The target is the hemerythrin domain-containing protein from Sphingomonas cavernae.

Target sequence: MGAASLRGISPGGEPASMSNLTILRAQHDELLRQAGILKGYIGLAAAPDTVELFRVRQSFANALIAHLAEEDWVLYPRLLKNNDPVIVDTAQAFVDEMGGLLDAFRSWSTRWTADSIRREWNEFCVETEGLLSALAIRIERENTQLYPLADRGDAIAA

Starting minibinder: MEEEIIEEIYEITVKLRFKAWEIVSNSIKHDGDDHRPLFRLFIRIMERLERIGEEAEEEEMEEERE

Predicted structure:
């Protein structure tokens, strides 16, 4: 019997609605942790070691894209079908905002190569700070507004 | 040298992540409620792309032992 991986999905699967928000909240904590690491790099006066910066960026990209995919493809479709219009309207607002966040992240990821970062370190830092601030704001709104409604909606919709 | 290879691998895996997102997202747009199989496939793809970066790092460590 092997040790369970923190990344593994339990055999037999828990009901997605019962564990989905616990997973999503944990993903929020991890995203904020990784954002903090990246924020530490962009506080430096000069570009740090390229390999280290790109490792942090890759880990952040993986975490962010996986999180947004779970929200966009699993959570939000379920919430948009709820009978409570407060839940539906709230979820729709978050859906409407997701395209902008993903577009900003995609632009950031493709614009900032090793060469362009070296040429324009300050601009990279400014854009990265804006992206991380937008992410933090969205996480706070999800934690305080959307996820509490989703918890109630899951209990009622059964 | 080694830094250039790792940077190129990062750039390729980032592009692949966005390509995978596009493919799955386009498949979902006309779908009903059950997105769980596509989400699981996407997560497996993301995990494999992360592993590619780890393998490049492991190969660099092996070269240093020579």
């Amino acid at each position: 019997m092997g040790a369970a991986s923190l990344r593994g999905i339990s055999p037999g699967g828990e009901p997605a609605s019962m564990s989905n928000l616990t997973i999503l909240r944990a993903q929020h904590d991890e995203l904020l942790r990784q954002a903090g690491i990246l924020k530490g790099y962009i506080g430096l006066a000069a570009a740090p070691d390229t390999v280290e910066l790109f490792r942090v960026r890759q880990s952040f990209a993986n975490a962010l894209i996986a999180h947004l995919a779970e929200e966009d493809w699993v959570l939000y479709p379920r919430l948009l079908k709820n009978n409570d219009p407060v839940i539906v309207d709230t979820a729709q607002a978050f859906v409407d905002e997701m395209g902008g966040l993903l577009d900003a992240f995609r632009s950031w990821s493709t614009r900032w190569t090793a060469d362009s970062i070296r040429r324009e370190w300050n601009e990279f830092c400014v854009e990265t700070e804006g992206l991380l601030s937008a992410l933090a704001i969205r996480i706070e709104r999800e934690n305080t507004q959307l996820y509490p409604l989703a918890d109630r909606g899951d209990a009622i919709a059964a | 040298m080694e830094e250039e290879i790792i940077e190129e691998i990062y750039e390729i895996t980032v592009k692949l992540r966005f390509k995978a997102w596009e493919i799955v997202s386009n498949s979902i747009k006309h779908d009903g409620d059950d997105h769980r199989p596509l989400f699981r496939l996407f997560i497996r793809i993301m995990e494999r792309l992360e592993r590619i970066g780890e393998e490049a790092e492991e190969e660099e460590m092996e070269e240093e032992r020579e």

All structures and binding effects described here come from computation, not from measurement.

## Variant 1: Glu7 and Gly53

With Glu7→Arg and Gly53→Phe, the binder is predicted to hold the target less firmly. In the starting design, Glu7 lies against target Thr50 and Ala114 and forms a salt bridge with target Arg118, while Gly53 only grazes target Gln58. The variant has no reliable pose, so charge repulsion and crowding by the new ring are only possible explanations. The starting design remains the current lead.

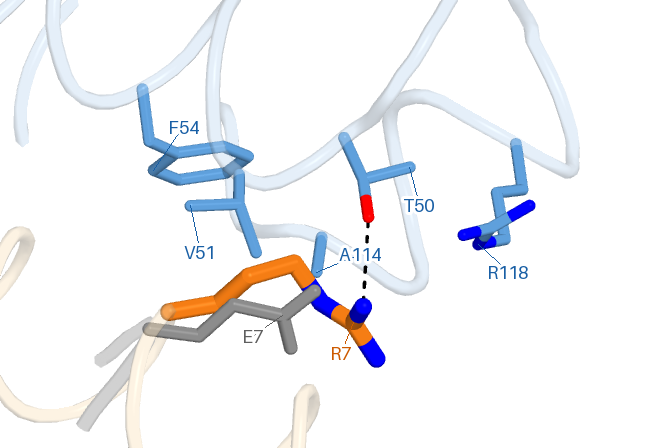
Glu7→Arg near target Thr50, Ala114 and Arg118, with the old side chain gray, the new one orange and target residues blue. Here and below, any dashes link polar atoms that lie close in one sampled model; the discussion ignores those that don't recur across predictions.

## Variant 2: Thr13 and His35

If Thr13→Arg and His35→Pro are tested, the variant should come out ahead of the current lead. On the binder's first helix, Arg13 replaces a hydrogen bond to target Gln58 with packing. On the second, Pro35 meets target Trp73 as histidine did. The binder also shifts, taking its Glu3 away from the like-charged target Asp49 and into a salt bridge with target Arg118. That better charge pairing may contribute, though neither edit can be credited alone. Both are carried forward.

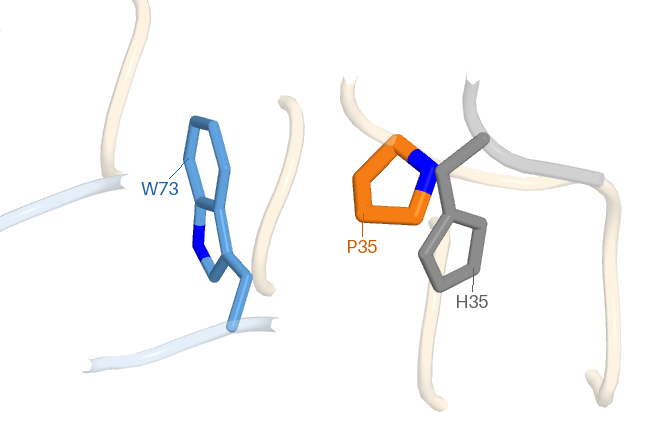
His35→Pro beside target Trp73, with the old binder laid onto the new pose.

## Variant 3: Arg17 and Arg36

Introduce Arg17→Tyr and Arg36→Glu and what you get is a large improvement in predicted binding. Tyr17 keeps arginine's hydrogen bond to target Asn62 and its packing against target Asn62 and Ile65. Glu36 gives up a salt bridge with target Glu70 and only brushes the surface. The pose shifts again, bringing binder Glu2 against target Val51 and binder Glu7 against target Ala114. These contacts do not explain so large a gain. Both edits enter the current lead.

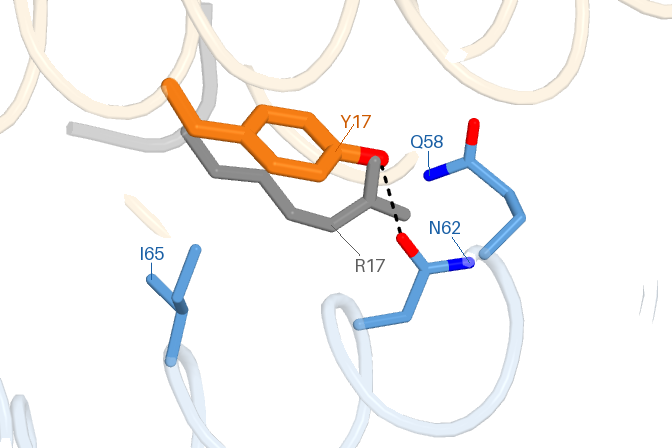
Arg17→Tyr beside target Gln58, Asn62 and Ile65.

## Variant 4: Phe18 and Val24

With Phe18→Glu and Val24→Phe, the binder is expected to hold the target far less firmly. Phe18 normally sits among target Ile65, Leu102, Phe105 and Arg106, and Val24 touches target Trp73. The variant cannot be placed with confidence. Burying a carboxylate in that largely nonpolar patch is probably costly, and a ring at position 24 may also be too bulky.

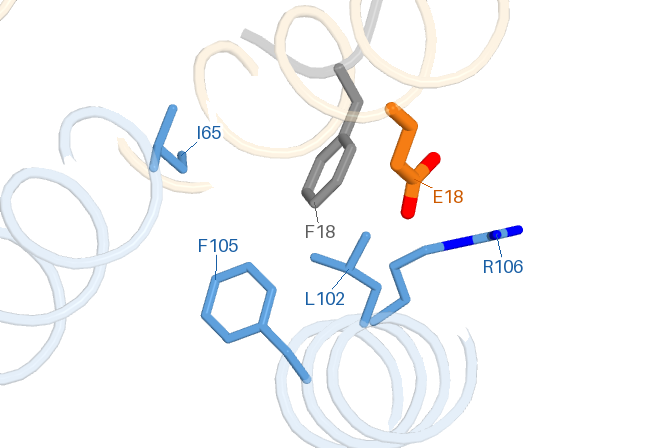
Phe18→Glu among target Ile65, Leu102, Phe105 and Arg106.

## Variant 5: Trp21 and Met46

If Trp21→Val and Met46→Thr are tested, the result should fall far behind the current lead. Trp21 spans target Ile65, Leu68, Ala69, Trp73 and Leu102, while Met46 reaches target Asn62, Ile65 and Ala66 from the second helix. No dependable pose emerges. The short, branched replacements probably leave this surface poorly covered, and both are less suited to a helix.

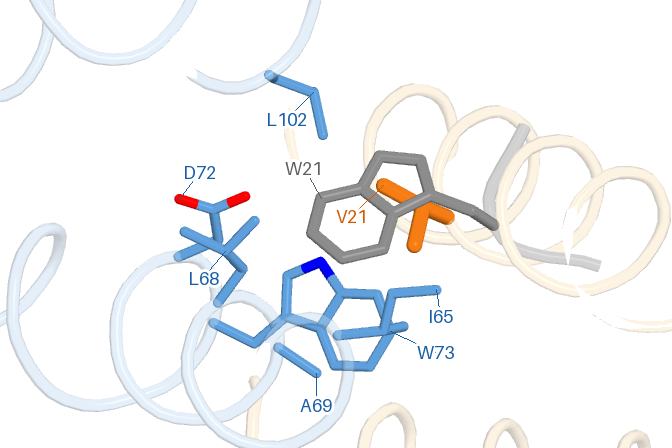
Trp21→Val facing target Ile65, Leu68, Ala69, Trp73 and Leu102.

## Variant 6: Phe42 and Glu57

Introduce Phe42→Thr and Glu57→Thr and you get a steep decline in computed binding. The edits remove a ring that rests on target Ile65, Ala69 and Trp73 and a carboxylate that pairs with target Arg55. Either loss could loosen the binder's second helix from the target, but the variant's placement is too uncertain to tell.

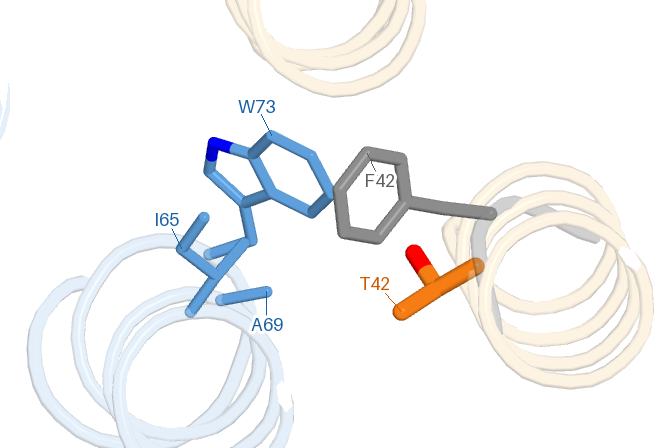
Phe42→Thr near target Ile65, Ala69 and Trp73, with the variant laid onto the earlier design's pose.

## Variant 7: Glu7 and Tyr17

With Glu7→Gln and Tyr17→Gln, the binder is predicted to hold the target about as firmly. Gln7 preserves the hydrogen bond to the backbone of target Ala114. Gln17 still hydrogen-bonds to target Asn62 and touches target Ile65. This suggests that neither the charge at position 7 nor the ring at 17 is essential when those contacts survive. The current lead is unchanged.

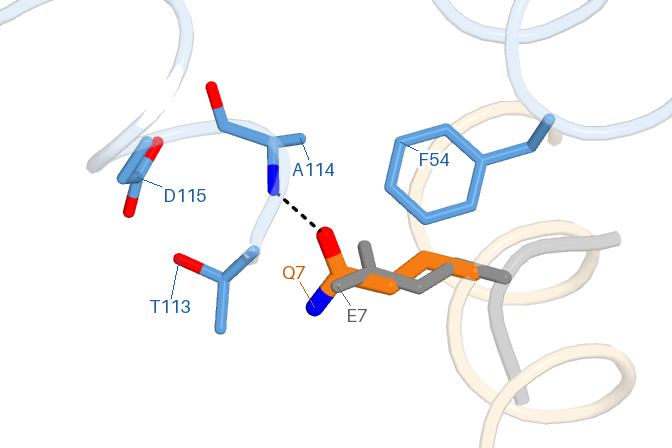
Glu7→Gln beside target Phe54, Thr113 and Ala114.

## Variant 8: Tyr10 and Phe42

If Tyr10→Trp and Phe42→Trp are tested, the pair should finish far behind the current lead. Tyr10 lies against target Phe54, Arg57 and Gln58 and hydrogen-bonds to target Ser109. Trp10 keeps that packing, extends to target Ala61 and Trp108, and bonds to the backbone of target Ser109. Trp42 trades target Trp73 for Ala66, and binder Ser25 also leaves target Trp73. Poorer coverage of that ring may outweigh the added contacts, or the larger side chains may fit with strain.

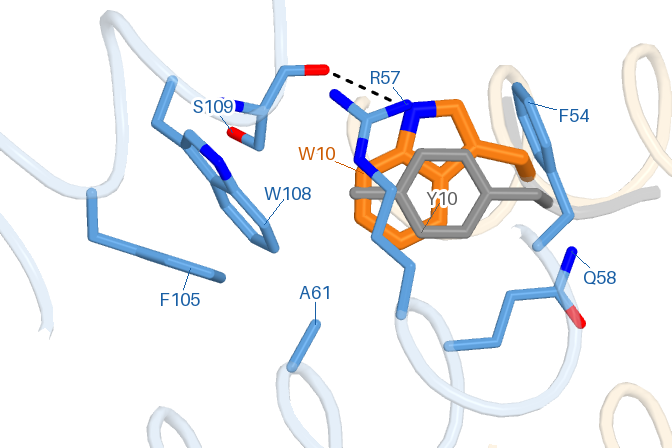
Tyr10→Trp among target Phe54, Arg57, Gln58, Ala61, Trp108 and Ser109.

## Variant 9: Pro35 and Phe42

Introduce Pro35→Ile and Phe42→Tyr and predicted binding drops sharply. Both original residues touch target Trp73, with Pro35 also meeting target Val74. The variant yields no trustworthy pose. Tyrosine's hydroxyl may lack a partner near target Ile65 and Ala69, although the loss of proline could matter too.

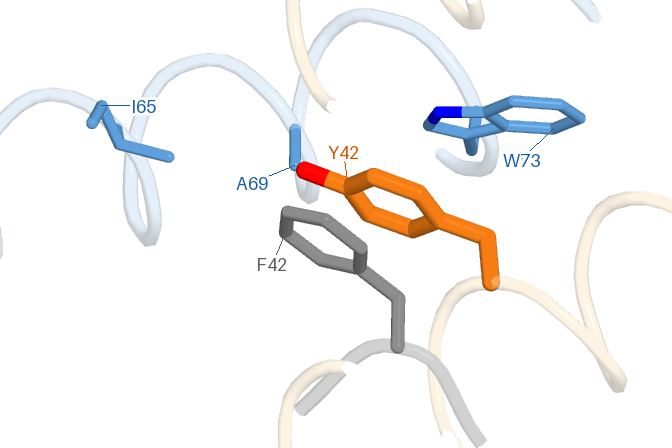
Phe42→Tyr near target Ile65, Ala69 and Trp73.

## Variant 10: Glu36 and Phe42

With Glu36→Ile and Phe42→Leu, the modelled binder holds the target far less firmly. Ile36 reaches target Trp73, but Leu42 has no stable contact with the target, and binder Ser25 and Pro35 both lose hold of that tryptophan. A new nonpolar contact at the rim apparently cannot replace the packing around Phe42.

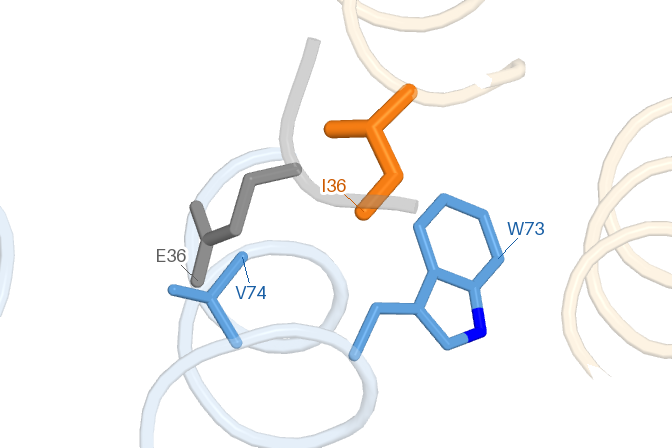
Glu36→Ile near target Trp73 and Val74, with the old binder laid onto the new pose.

## Variant 11: Glu2 and Phe18

If Glu2→Arg and Phe18→Tyr are tested, the variant should trail the current lead by a wide margin. Glu2 touches target Val51 and forms a salt bridge with target Arg55, which arginine could instead repel. Tyr18 adds a hydroxyl to the ring that faces target Leu102 and Phe105. The new pose is unresolved, and either edit could be responsible.

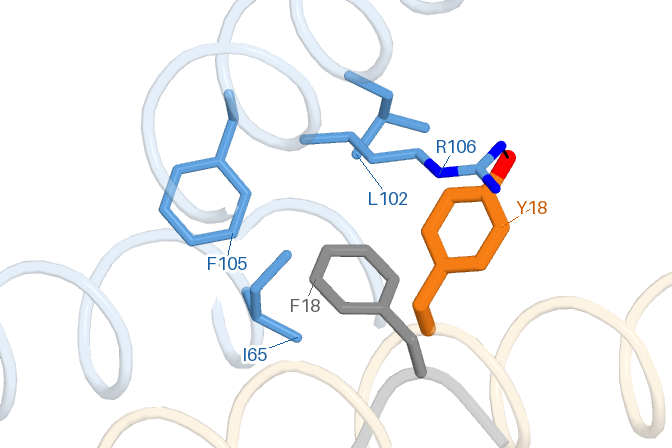
Phe18→Tyr among target Ile65, Leu102, Phe105 and Arg106.

## Variant 12: Glu2 and Glu11

Introduce Glu2→Lys and Glu11→Gln and the result is a decline in expected binding. Lys2 loses the salt bridge to target Arg55 and scarcely reaches target Val51. Gln11 gains a hydrogen bond to the backbone of target Ser109, where glutamate only skimmed target Thr113. The new bond seems insufficient to offset the charge reversal.

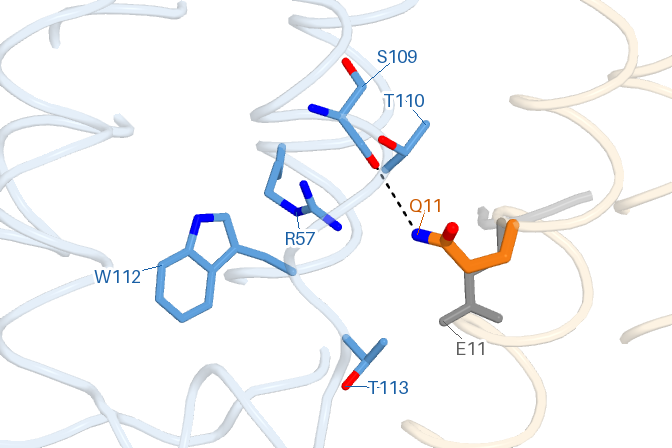
Glu11→Gln near target Arg57, Ser109 and Thr113.

## Variant 13: Phe18 and Pro35

With Phe18→Tyr and Pro35→Asp, the binder's predicted hold on the target is far weaker. Aspartate puts a charge where proline met target Trp73 and Val74, and no convincing pose is found. Since variant 11 shares Phe18→Tyr and fares similarly, the patch around target Leu102 and Phe105 may reject a hydroxyl, though neither variant isolates that edit.

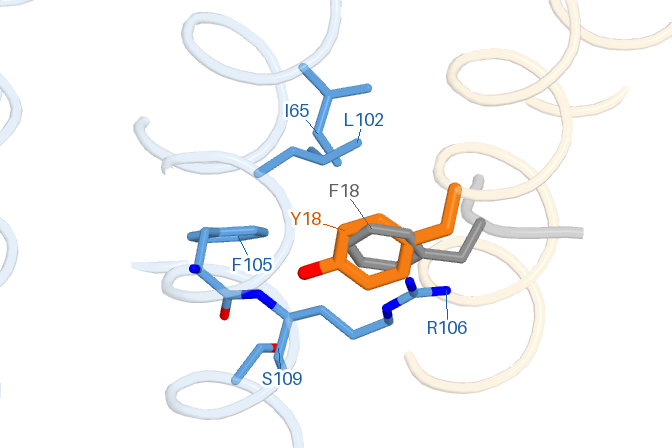
Phe18→Tyr near target Ile65, Leu102, Phe105 and Arg106, with the variant laid onto the earlier design's pose.

## Variant 14: Tyr10 and Met46

If Tyr10→Gln and Met46→Leu are tested, they should leave the binder far behind the current lead. Of tyrosine's partners, Gln10 retains only target Phe54. Leu46 keeps target Ile65 and Ala66 but loses target Asn62. Thinner packing from both helices is a plausible cause, and a new salt bridge between binder Glu7 and target Arg118 does not rescue the variant.

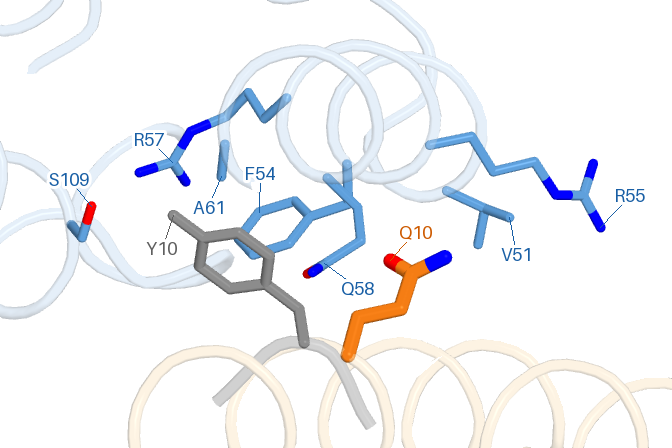
Tyr10→Gln near target Phe54, Arg57, Gln58 and Ser109.

## Variant 15: Arg13 and Phe42

Introduce Arg13→Glu and Phe42→Leu and what you get is a large decline in modelled binding. In the current lead, Arg13 lies along target Gln58 and hydrogen-bonds to target Asn62, whereas Glu13 hardly reaches either. Binder Tyr17 also loses its bond to that asparagine. Leu42 keeps target Trp73 but releases target Ile65 and Ala69, again suggesting that leucine is too small to span this site.

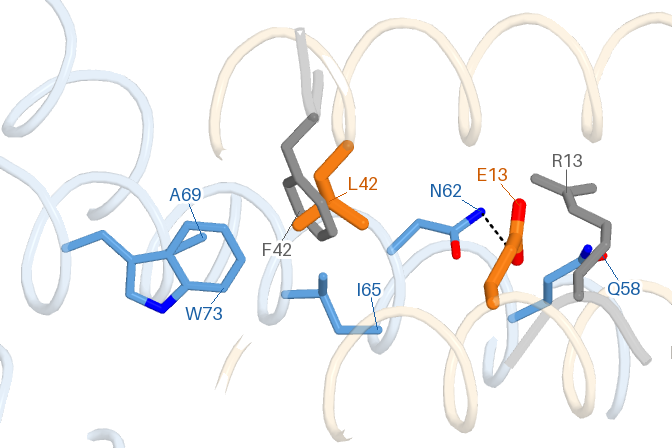
Phe42→Leu and Arg13→Glu with target Gln58, Asn62, Ile65, Ala69 and Trp73.

## Variant 16: Tyr10 and Trp21

With Tyr10→Leu and Trp21→Phe, the binder is computed to hold the target about as firmly as the current lead, which stays in place. Leu10 lacks the hydrogen bond to target Ser109 but nestles against target Phe54, Arg55 and Gln58. Phe21 retains tryptophan's partners except target Leu68. Both positions appear to accept a somewhat smaller side chain that preserves nonpolar packing.

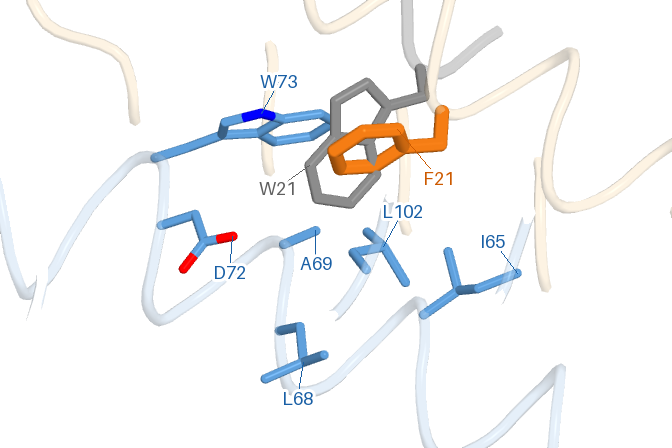
Trp21→Phe facing target Ile65, Leu68, Ala69, Trp73 and Leu102.

## Variant 17: Tyr10 and Glu50

If Tyr10→Lys and Glu50→Asp are tested, the variant should come out far behind the current lead. Glu50 makes only glancing contact with target Asn62, so suspicion falls more on lysine, which brings a positive charge to the site beside target Phe54 and Arg57. Without a reliable pose or separate edits, that remains an inference.

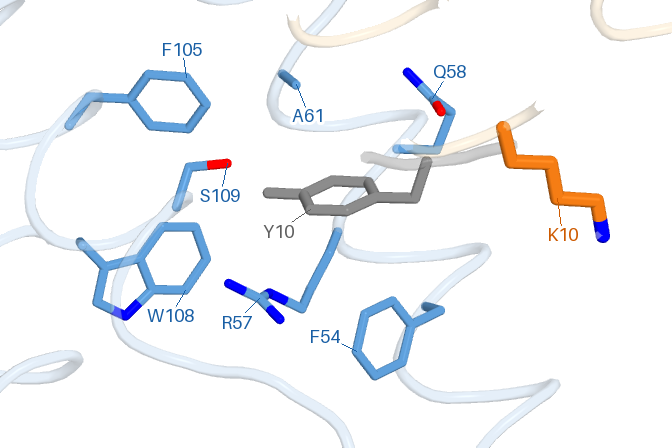
Tyr10→Lys near target Phe54, Arg57 and Gln58, with the variant laid onto the earlier design's pose.

## Variant 18: Tyr10 and Pro35

Introduce Tyr10→Asp and Pro35→Ile and you get a large loss of predicted binding. Asp10 forms a salt bridge with target Arg57 and still touches target Phe54, but loses target Gln58 and Ser109. Ile35 keeps target Trp73 and loses target Val74. Even a complementary charge seems a poor substitute for nonpolar bulk at position 10, although Ile35 may share the blame.

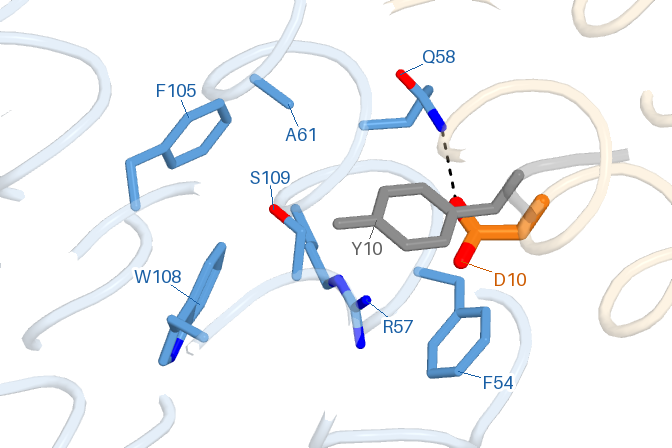
Tyr10→Asp near target Phe54, Arg57, Gln58 and Ser109.

## Variant 19: Glu7 and Met46

With Glu7→Arg and Met46→Ala, the binder is expected to hold the target much less firmly. Glu7 touches target Phe54 and bonds to the backbone of target Ala114, while Met46 covers target Asn62, Ile65 and Ala66. How the variant sits is unclear. Alanine probably leaves a gap, and arginine may be unwelcome near target Arg118, as suspected in variant 1.

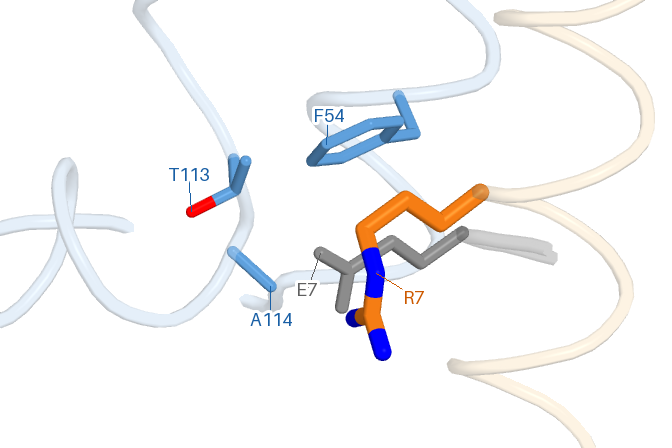
Glu7→Arg beside target Phe54, Thr113 and Ala114.

## The final design

The best design is variant 3, which carries Thr13→Arg, Arg17→Tyr, His35→Pro and Arg36→Glu. It is predicted to bind far better than the starting design, and its interface is modelled with confidence.

Final sequence: MEEEIIEEIYEIRVKLYFKAWEIVSNSIKHDGDDPEPLFRLFIRIMERLERIGEEAEEEEMEEERE

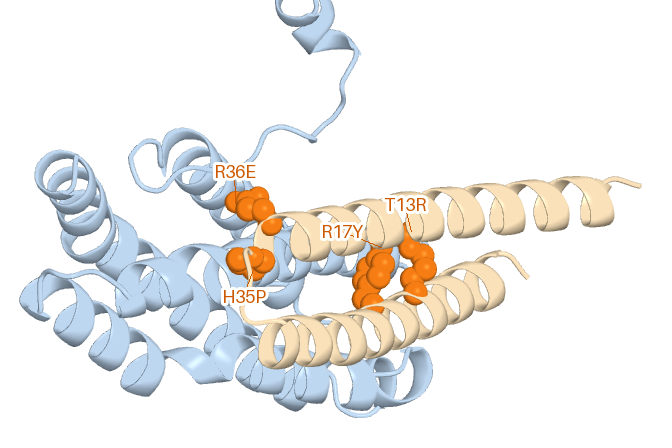
The whole final complex, with the target pale blue, the binder pale orange and the side chains that differ from the start as orange spheres.

## What this target wants

The predictions favor nonpolar coverage of target Ile65, Ala69, Trp73 and Leu102, supplied by binder Phe18 and Trp21 on one helix and Phe42 and Met46 on the other. Binder Val24, Ile28, Pro35 and Phe39 add packing around target Trp73. Because every edit comes paired, preferences at single positions are inferred. Phenylalanine is favored at 18 and 42 and methionine at 46, since every variant replacing them fares far worse. Position 21 appears to accept tryptophan or phenylalanine, and position 10, against target Phe54, tyrosine or leucine.

Around that core, the predictions favor hydrogen bonds to target Asn62 from binder Arg13 and from tyrosine or glutamine at 17. Glutamate or glutamine at 7 serves the backbone of target Ala114, and glutamates at 2 and 57 complement target Arg55. Binder Glu36 is worth keeping, although its role is unexplained.

The predictions disfavor positive charge at binder positions 2 and 7, charged residues or glutamine at 10, added polarity at 18 and 42, and short side chains at 21 and 46. Above all, they discourage giving up core packing for an extra salt bridge or a contact at the rim.